# Shaping an antibody against a PadR family regulator

The surface this antibody covers is mostly helical, with acidic side chains on one flank, a nonpolar stretch across the middle and lysines on the neighboring strands. It belongs to a PadR family transcriptional regulator from Bacteroidota, and the sequence used may be one domain of that protein.

Target sequence: MIAEKIKAQLRTGVLEYCVMQILRRGEVYASDIIDELLEEDLIKVEGIIYPLLMRLKHENLVQYEWSEAQNGLPKKHYQLTDSGQNTIKALDQTWIEINKSAKKIKKKTDEQLKTAKETNEEK

Starting antibody Fv: VH: QVQLVQSGAEVKKPGASVKVSCKASGYTFTGYQVNWVRQAPGQGLEWMGWIYARKGKTDYAQKVQGRVTMTADTSTSTAYMDLRSLRSDDTAVYYCARRQSDDPDTDAYVWGQGTTVTVSS VL: DIVMTQTPLSLSVTPGQPASISCKSSQSVLEIFGESLLYWYLQKPGQPPQLLIYEASFRASGVPDRFSGSGSGTDFTLKISRVEAEDVGIYYCMQLHFDPRTFGQGTKVEIK

Folding the sequences together gives this model.
Amino acid sequence: MIAEKIKAQLRTGVLEYCVMQILRRGEVYASDIIDELLEEDLIKVEGIIYPLLMRLKHENLVQYEWSEAQNGLPKKHYQLTDSGQNTIKALDQTWIEINKSAKKIKKKTDEQLKTAKETNEEK
Amino acid sequence: QVQLVQSGAEVKKPGASVKVSCKASGYTFTGYQVNWVRQAPGQGLEWMGWIYARKGKTDYAQKVQGRVTMTADTSTSTAYMDLRSLRSDDTAVYYCARRQSDDPDTDAYVWGQGTTVTVSS
Amino acid sequence: DIVMTQTPLSLSVTPGQPASISCKSSQSVLEIFGESLLYWYLQKPGQPPQLLIYEASFRASGVPDRFSGSGSGTDFTLKISRVEAEDVGIYYCMQLHFDPRTFGQGTKVEIK
Repeated sequence: MIAEKIKAQLRTGVLEYCVMQILRRGEVYASDIIDELLEEDLIKVEGIIYPLLMRLKHENLVQYEWSEAQNGLPKKHYQLTDSGQNTIKALDQTWIEINKSAKKIKKKTDEQLKTAKETNEEK
Repeated sequence: QVQLVQSGAEVKKPGASVKVSCKASGYTFTGYQVNWVRQAPGQGLEWMGWIYARKGKTDYAQKVQGRVTMTADTSTSTAYMDLRSLRSDDTAVYYCARRQSDDPDTDAYVWGQGTTVTVSS
Repeated sequence: DIVMTQTPLSLSVTPGQPASISCKSSQSVLEIFGESLLYWYLQKPGQPPQLLIYEASFRASGVPDRFSGSGSGTDFTLKISRVEAEDVGIYYCMQLHFDPRTFGQGTKVEIK
């Protein structure tokens, strides 16, 4: 159904932004990203995160290196590349502007629909 | 190298409960969702739910919602699936499964050996 | 929940001949940067399932190139170019989404 496809597109864009914001904190493990996204109910399936990280790496926005975990086992940590840092700074500003504009458009629509309804009822 | 070892077979009567364990060995337990999947005799795979121990989060399939509780003990690297009010159609092999590693170049999952639960009067 | 429907439910194939399995979803499968999160598993007799194809078209490590996946949106296909005796088992498609994952009902592949 097309409505579910549209919803998924919106969620994917939000997810990408949120993942990149987490990566601004510095070197993080995939589990750190998953922890927060599950807590905020932005995902329900961890498996989505790994394809997303691979795509961000392919786009040269994210990189990873092996590191020693606290118990000595190797784990990958992820961080933004220089290109990724520049991208999230630009996205952050754009995100603020888009949300502001979208809210104004919705508010205007809701007000116009309310006015039209009130006009019809007066007649 | 991660291995998932499940508890042994169970025979139960209708109305009883069963608790299946799934112990992870080899690598770190936390940071992965542990999925539970069952397979009734001669039937396909049915996803039941997952637990993410690190944040205490769970999600359950609608069919078993209200009858299942998934828990974990991070100190023993063990996940548990507790299924209550058993019915004969709960007879199945119950598997736990989780992602093998945090390597994004692979989607490999490690599966436990399965736990047969038989519900009969 | 997203319902995954496989056809056929059973295949009997002469060794060396091709096989094709269809998987249709009740809703569009989630895409991440144009790749559908659609997966194919093989469950060989007496074994747990093993991954064959991830993201609709990519072969998992160690999977022979006679296995290929394709499709997008709601329609997906697994093809085996030349079926071998070791390919016997039940094939499942599975989807990942923001909602919980779901499996197709399975396609049993046998050698005749």

All structures here are predicted, and every outcome comes from comparing computed interfaces, not from measurement. Antibody residues carry H: for the heavy chain or L: for the light chain, while target residues have no prefix. Numbering is sequential along each chain. Each trial modifies the baseline, the best design so far, and its replacements are kept only if they improve on it.

## H:G31P + H:R99Q + H:D103S

What happens when a glycine becomes proline and two CDR-H3 charges go neutral? The combination is computed to be strongly unfavorable, with no reliable placement on the target. In the baseline, H:R99 rests against Y50, H:D103 forms a salt bridge with K76, and H:G31 grazes S31 and E46. Lost contacts or a constrained backbone could each be responsible.

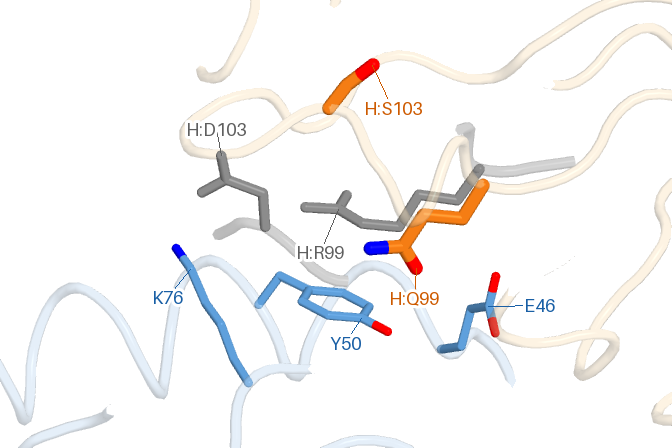
H:R99Q + H:D103S overlaid on the baseline pose, with old side chains gray, new ones orange, and target residues E46, Y50 and K76 blue. Dashes in these pictures mark polar contacts in a single prediction; the text counts only contacts that most of the models share.

## H:R99W

Does an aromatic ring suit the position beside Y50? H:R99W is computed to be highly unfavorable. The arginine lies against Y50, whereas the tryptophan variant yields no dependable pose. The site may need a flexible, positive side chain.

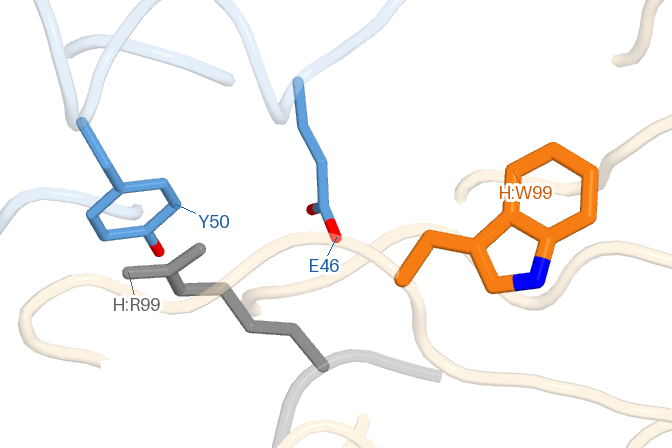
H:R99W overlaid on the baseline pose, near E46 and Y50.

## H:Q33R + H:Y52V + L:E55T

How does one longer side chain fare alongside two shorter ones? The computed effect is strongly unfavorable. Beforehand, H:Q33 hydrogen bonds to the backbone of K44 and E46, H:Y52 bonds to D35 and the S31 backbone, and L:E55 touches P51. Disrupting those hydrogen bonds is a plausible cause, but the new pose is too uncertain to tell.

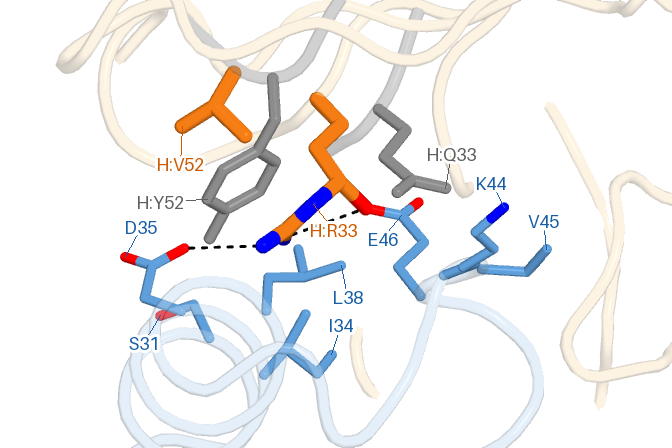
H:Q33R + H:Y52V with S31, D35, L38, K44 and E46.

## H:D103E + L:F33Y + L:L96Y

What do a longer acid and two tyrosines bring? Together they are computed to be about neutral, so the baseline stays. H:E103 preserves the K76 salt bridge, L:Y33 trades E16 and L56 for I48 and P51, and L:Y96 trades G47 for E46. As the pose shifts, H:K55 and H:R99 gain salt bridges while H:Q33 loses hydrogen bonds, so gains and losses may cancel.

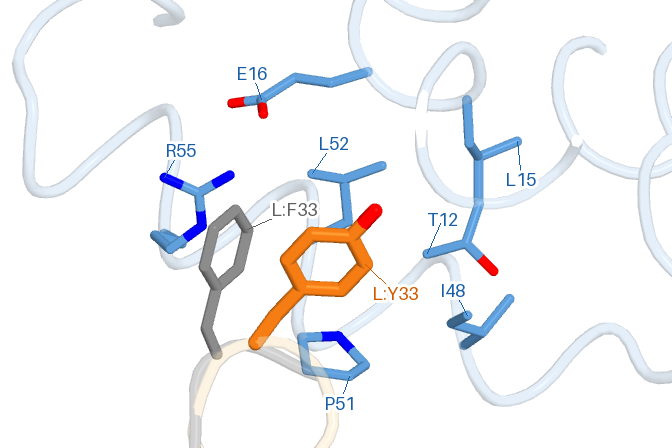
L:F33Y near E16, I48, P51, L52 and R55, with the baseline overlaid on the new pose.

## L:L37I + L:F98E

How does the light chain take an isoleucine and a glutamate? This pair is computed to be unfavorable, and its position on the target is uncertain. L:L37 ordinarily meets I48 and P51, while L:F98 nestles among A8, R11, L15 and I48. Putting a charge in that largely nonpolar site seems the likelier problem, though neither replacement is tested alone.

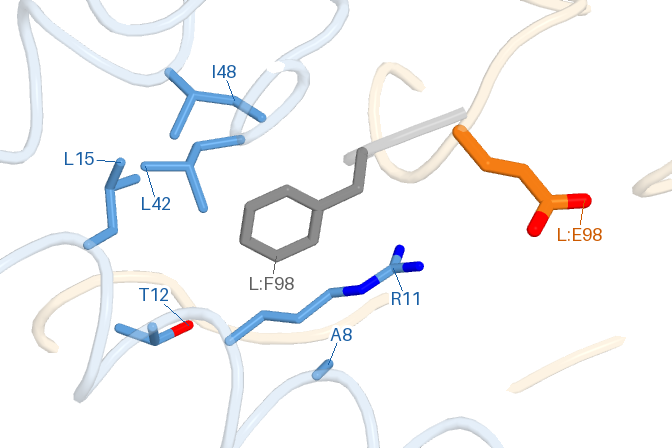
L:F98E overlaid on the baseline pose, among A8, R11, L15 and I48.

## H:K55R

Does it matter which positive residue faces the acidic helix? H:K55R is computed to be favorable and enters the baseline. The lysine merely rests against D35, while the arginine lies along D35 and E39 and forms salt bridges with them. Its broad guanidinium group probably helps it span acids a helical turn apart. Elsewhere, H:D102 gains hydrogen bonding to S31 as H:R54 loses it.

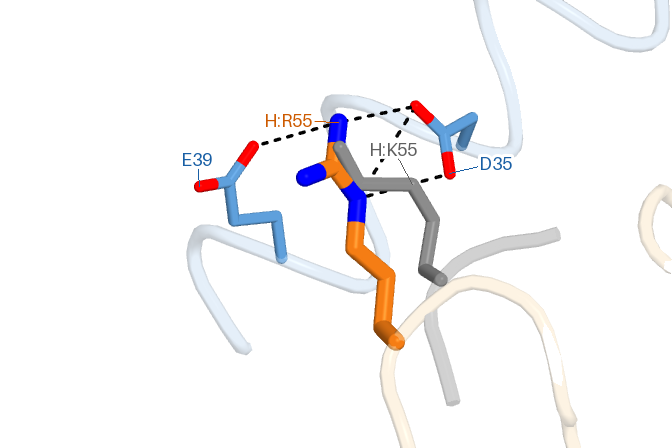
H:K55R beside D35 and E39.

## H:R54H + L:Q27R

What if the heavy chain gives up an arginine and the light chain gains one? The result is computed to be very unfavorable, leaving no trustworthy pose. In the baseline, H:R54 pairs with D32 and D35, whereas L:Q27 only brushes M1 and E4. Histidine is mostly uncharged, so lost attraction to the acids is a reasonable but unproven explanation.

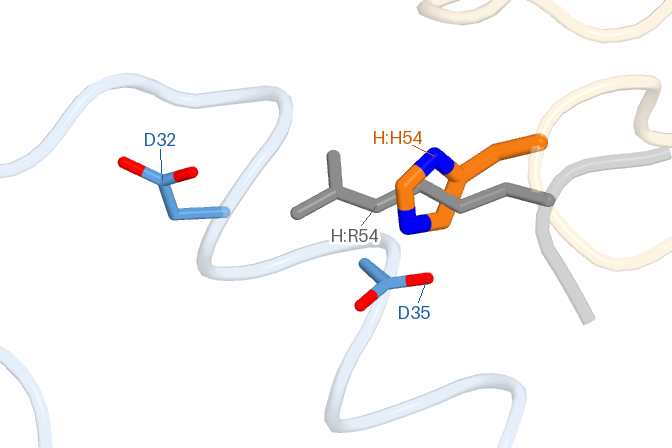
H:R54H beside D32 and D35.

## L:E31L

Is leucine a useful substitute for this CDR-L1 glutamate? The replacement is computed to be unfavorable. The glutamate hardly reaches T12, and the leucine does gain contact with I48. However, L:I32 leaves L52 for T12, L:L37 loses P51, and the L:F33 backbone loses its hydrogen bond to R55. The new contact apparently comes at its neighbors' expense.

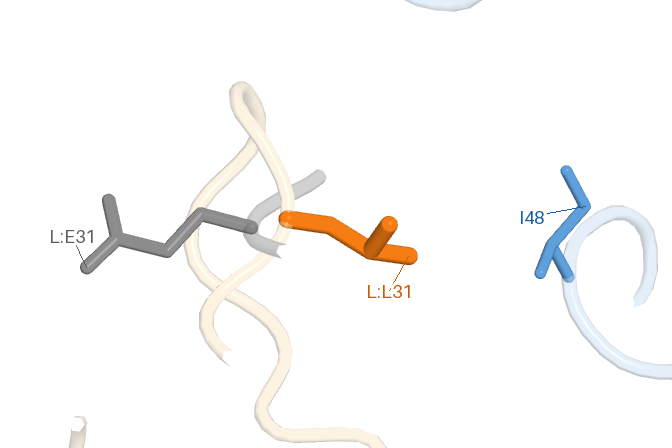
L:E31L next to I48.

## H:R54K + L:E35Y

How do lysine in CDR-H2 and tyrosine in CDR-L1 work together? They are computed to be favorable, and both join the baseline. H:K54 keeps the D35 salt bridge but lets go of D32. L:Y35 lies against R55, which the glutamate had only skimmed, and L:E55 gains a salt bridge to that same target arginine. Better engagement of R55 with the CDR-H2 charge preserved may explain the gain, but the credit cannot be divided.

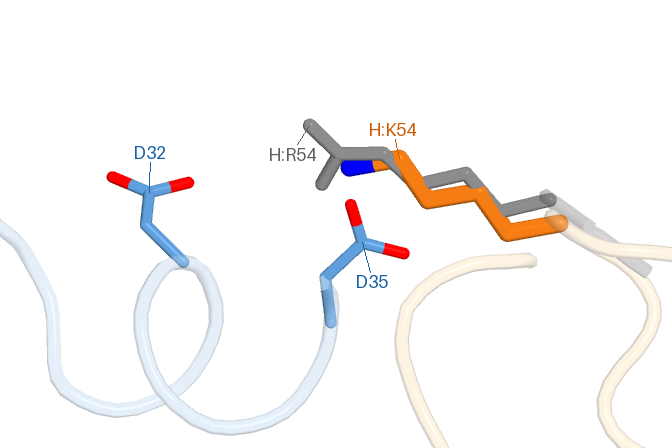
H:R54K beside D32 and D35.

## H:Y52F + H:T106S

What follows from trimming a hydroxyl and a methyl group? These replacements are computed to be strongly unfavorable. H:F52 still touches D35 and L38 and adds I34, but cannot make the tyrosine's hydrogen bond to D35. Neither H:T106 nor H:S106 has a lasting target contact. That points toward the missing hydroxyl, although the serine could act indirectly through the shape of CDR-H3.

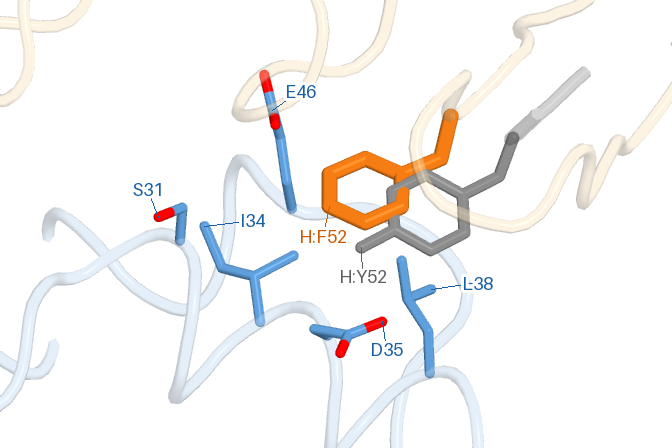
H:Y52F with I34, D35 and L38.

## H:S101L + H:D103T + L:E55V

What comes of exchanging polar and acidic groups for more nonpolar surface? The exchange is computed to be unfavorable. In a shifted pose, H:L101 reaches I34 and E46, where the serine only grazed Y50. Meanwhile, H:T103 and L:V55 make glancing contacts in place of salt bridges to K76 and R55, respectively. The added packing seems not to repay those losses.

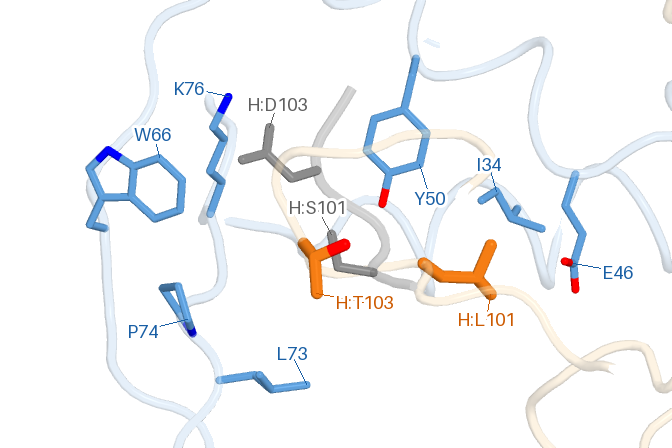
H:D103T + H:S101L with I34, E46, Y50, P74 and K76.

## H:P104D + L:I32W + L:P100Q

What if two prolines turn polar and an isoleucine becomes tryptophan? This trial is computed to be favorable, and all three replacements carry forward. Where L:I32 touched L52, L:W32 spreads over T12, L15, E16, P51, L52 and R55 and hydrogen bonds to the I48 backbone. An indole offers both a broad face and a hydrogen bond donor, which appears to suit this site between helices.

H:D104 gives up the proline's packing against Y50, L53 and Y78, retaining only a light touch on Y50, and L:Q100 newly brushes V45. Elsewhere, H:D59 pairs with K44 and H:D103 reaches W66. The tryptophan is the most visible change, but removing the prolines may also contribute.

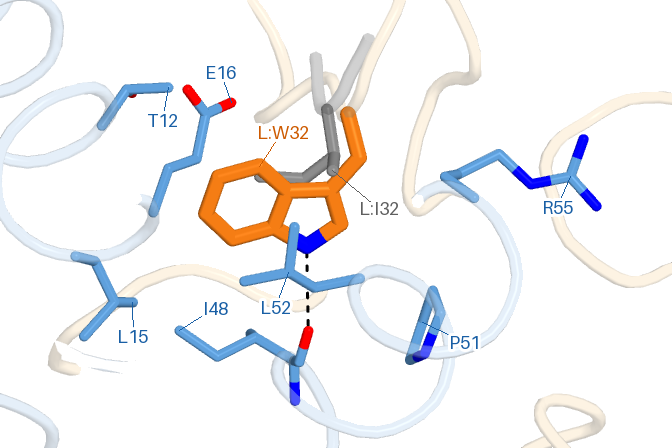
L:I32W among T12, L15, E16, I48, P51, L52 and R55.

## H:K57D

What does reversing this CDR-H2 charge do? Its computed effect is highly unfavorable. The lysine forms a salt bridge with D41, hydrogen bonds to the L38 backbone and rests on L38 and E39. The aspartate instead puts a negative charge near D41. Repulsion and lost bonds likely drive the accompanying shift in pose, in which H:Q33 and H:W50 lose hydrogen bonds to the target backbone.

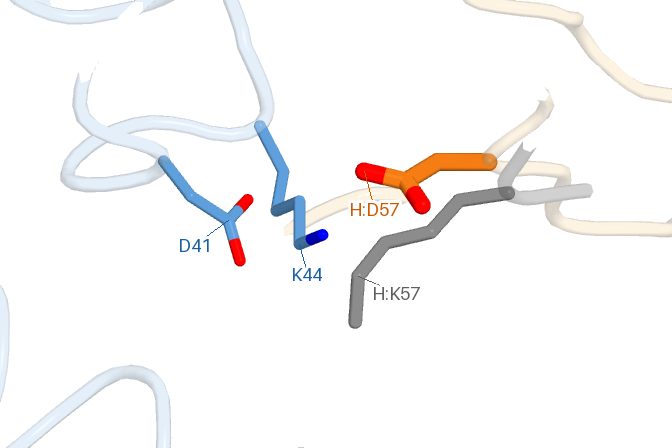
H:K57D near D41 and K44, with the baseline overlaid on the new pose.

## H:Q33S

Can a shorter polar side chain serve in CDR-H1? H:Q33S is computed to be unfavorable. Serine hydrogen bonds to E46, but the glutamine's bonds to the backbone of K44 and E46 disappear. Reach and amide geometry seem to matter beyond polarity alone.

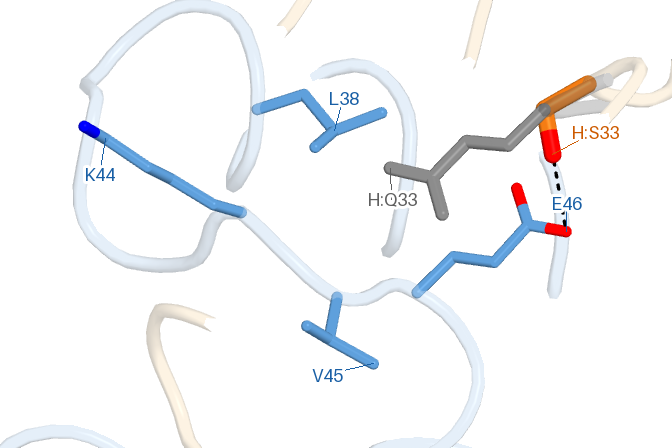
H:Q33S with L38, K44, V45 and E46.

## H:R99I + L:W32I

How does isoleucine fare at both of these positions? The pair is computed to be strongly unfavorable. H:I99 loses the arginine's contact with Y50, L:I32 touches I48 in place of the tryptophan's broad footprint, and the antibody shifts. Either loss could matter, so this trial does not isolate the tryptophan's worth.

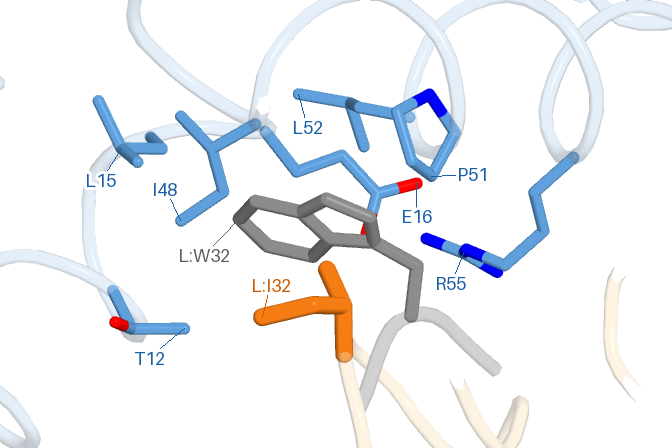
L:W32I among T12, L15, E16, I48, P51, L52 and R55.

## H:Q33H + H:S101I + L:L37R

What results from placing histidine, isoleucine and arginine in separate loops? The set is computed to be very unfavorable, with no pose reliable enough to interpret. In the baseline, H:Q33 bonds to the target backbone, H:S101 skims Y50, and L:L37 covers I48 and P51. Histidine may miss those bonds, and arginine may fit the nonpolar patch poorly.

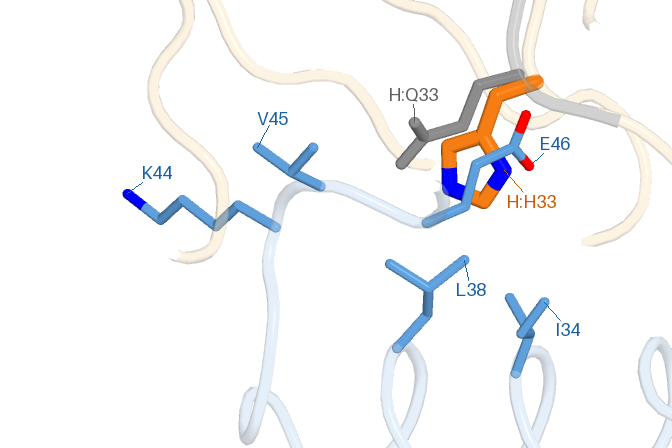
H:Q33H overlaid on the baseline pose, near K44, V45 and E46.

## The resulting design

The best design carries H:R54K + H:K55R + H:P104D + L:I32W + L:E35Y + L:P100Q. It is computed to be far more favorable than the start, and its interface is predicted with confidence.

Final sequence: VH: QVQLVQSGAEVKKPGASVKVSCKASGYTFTGYQVNWVRQAPGQGLEWMGWIYAKRGKTDYAQKVQGRVTMTADTSTSTAYMDLRSLRSDDTAVYYCARRQSDDDDTDAYVWGQGTTVTVSS VL: DIVMTQTPLSLSVTPGQPASISCKSSQSVLEWFGYSLLYWYLQKPGQPPQLLIYEASFRASGVPDRFSGSGSGTDFTLKISRVEAEDVGIYYCMQLHFDQRTFGQGTKVEIK

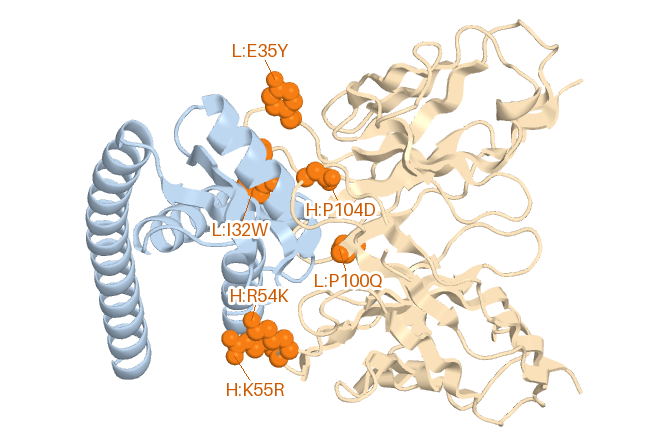
The whole final complex, with the target pale blue, the antibody pale orange and side chains that differ from the start as orange spheres.

## What this target wants

Along the acidic flank, the predictions favor positive side chains: H:K54 at D35, H:R55 across D35 and E39, and H:K57 at D41. Beside them, they favor well-placed hydrogen bonds, from H:Y52 to D35 and from H:Q33 and H:W50 to the backbone around K44. In CDR-H3, the preferred designs keep H:R99 against Y50 and an acid at H:103 near K76.

On the light chain, the predictions favor aromatic and nonpolar cover, with L:W32 and L:F98 around L15 and I48, L:L37 over I48 and P51, and L:F33 and L:Y35 against R55, which also pairs with L:E55.

They disfavor an acid facing D41, serine at H:33, tryptophan at H:99 and leucine at L:31. Less directly, the combined trials caution against charging the nonpolar patch, removing the H:Y52 hydroxyl or trading salt bridges for extra packing.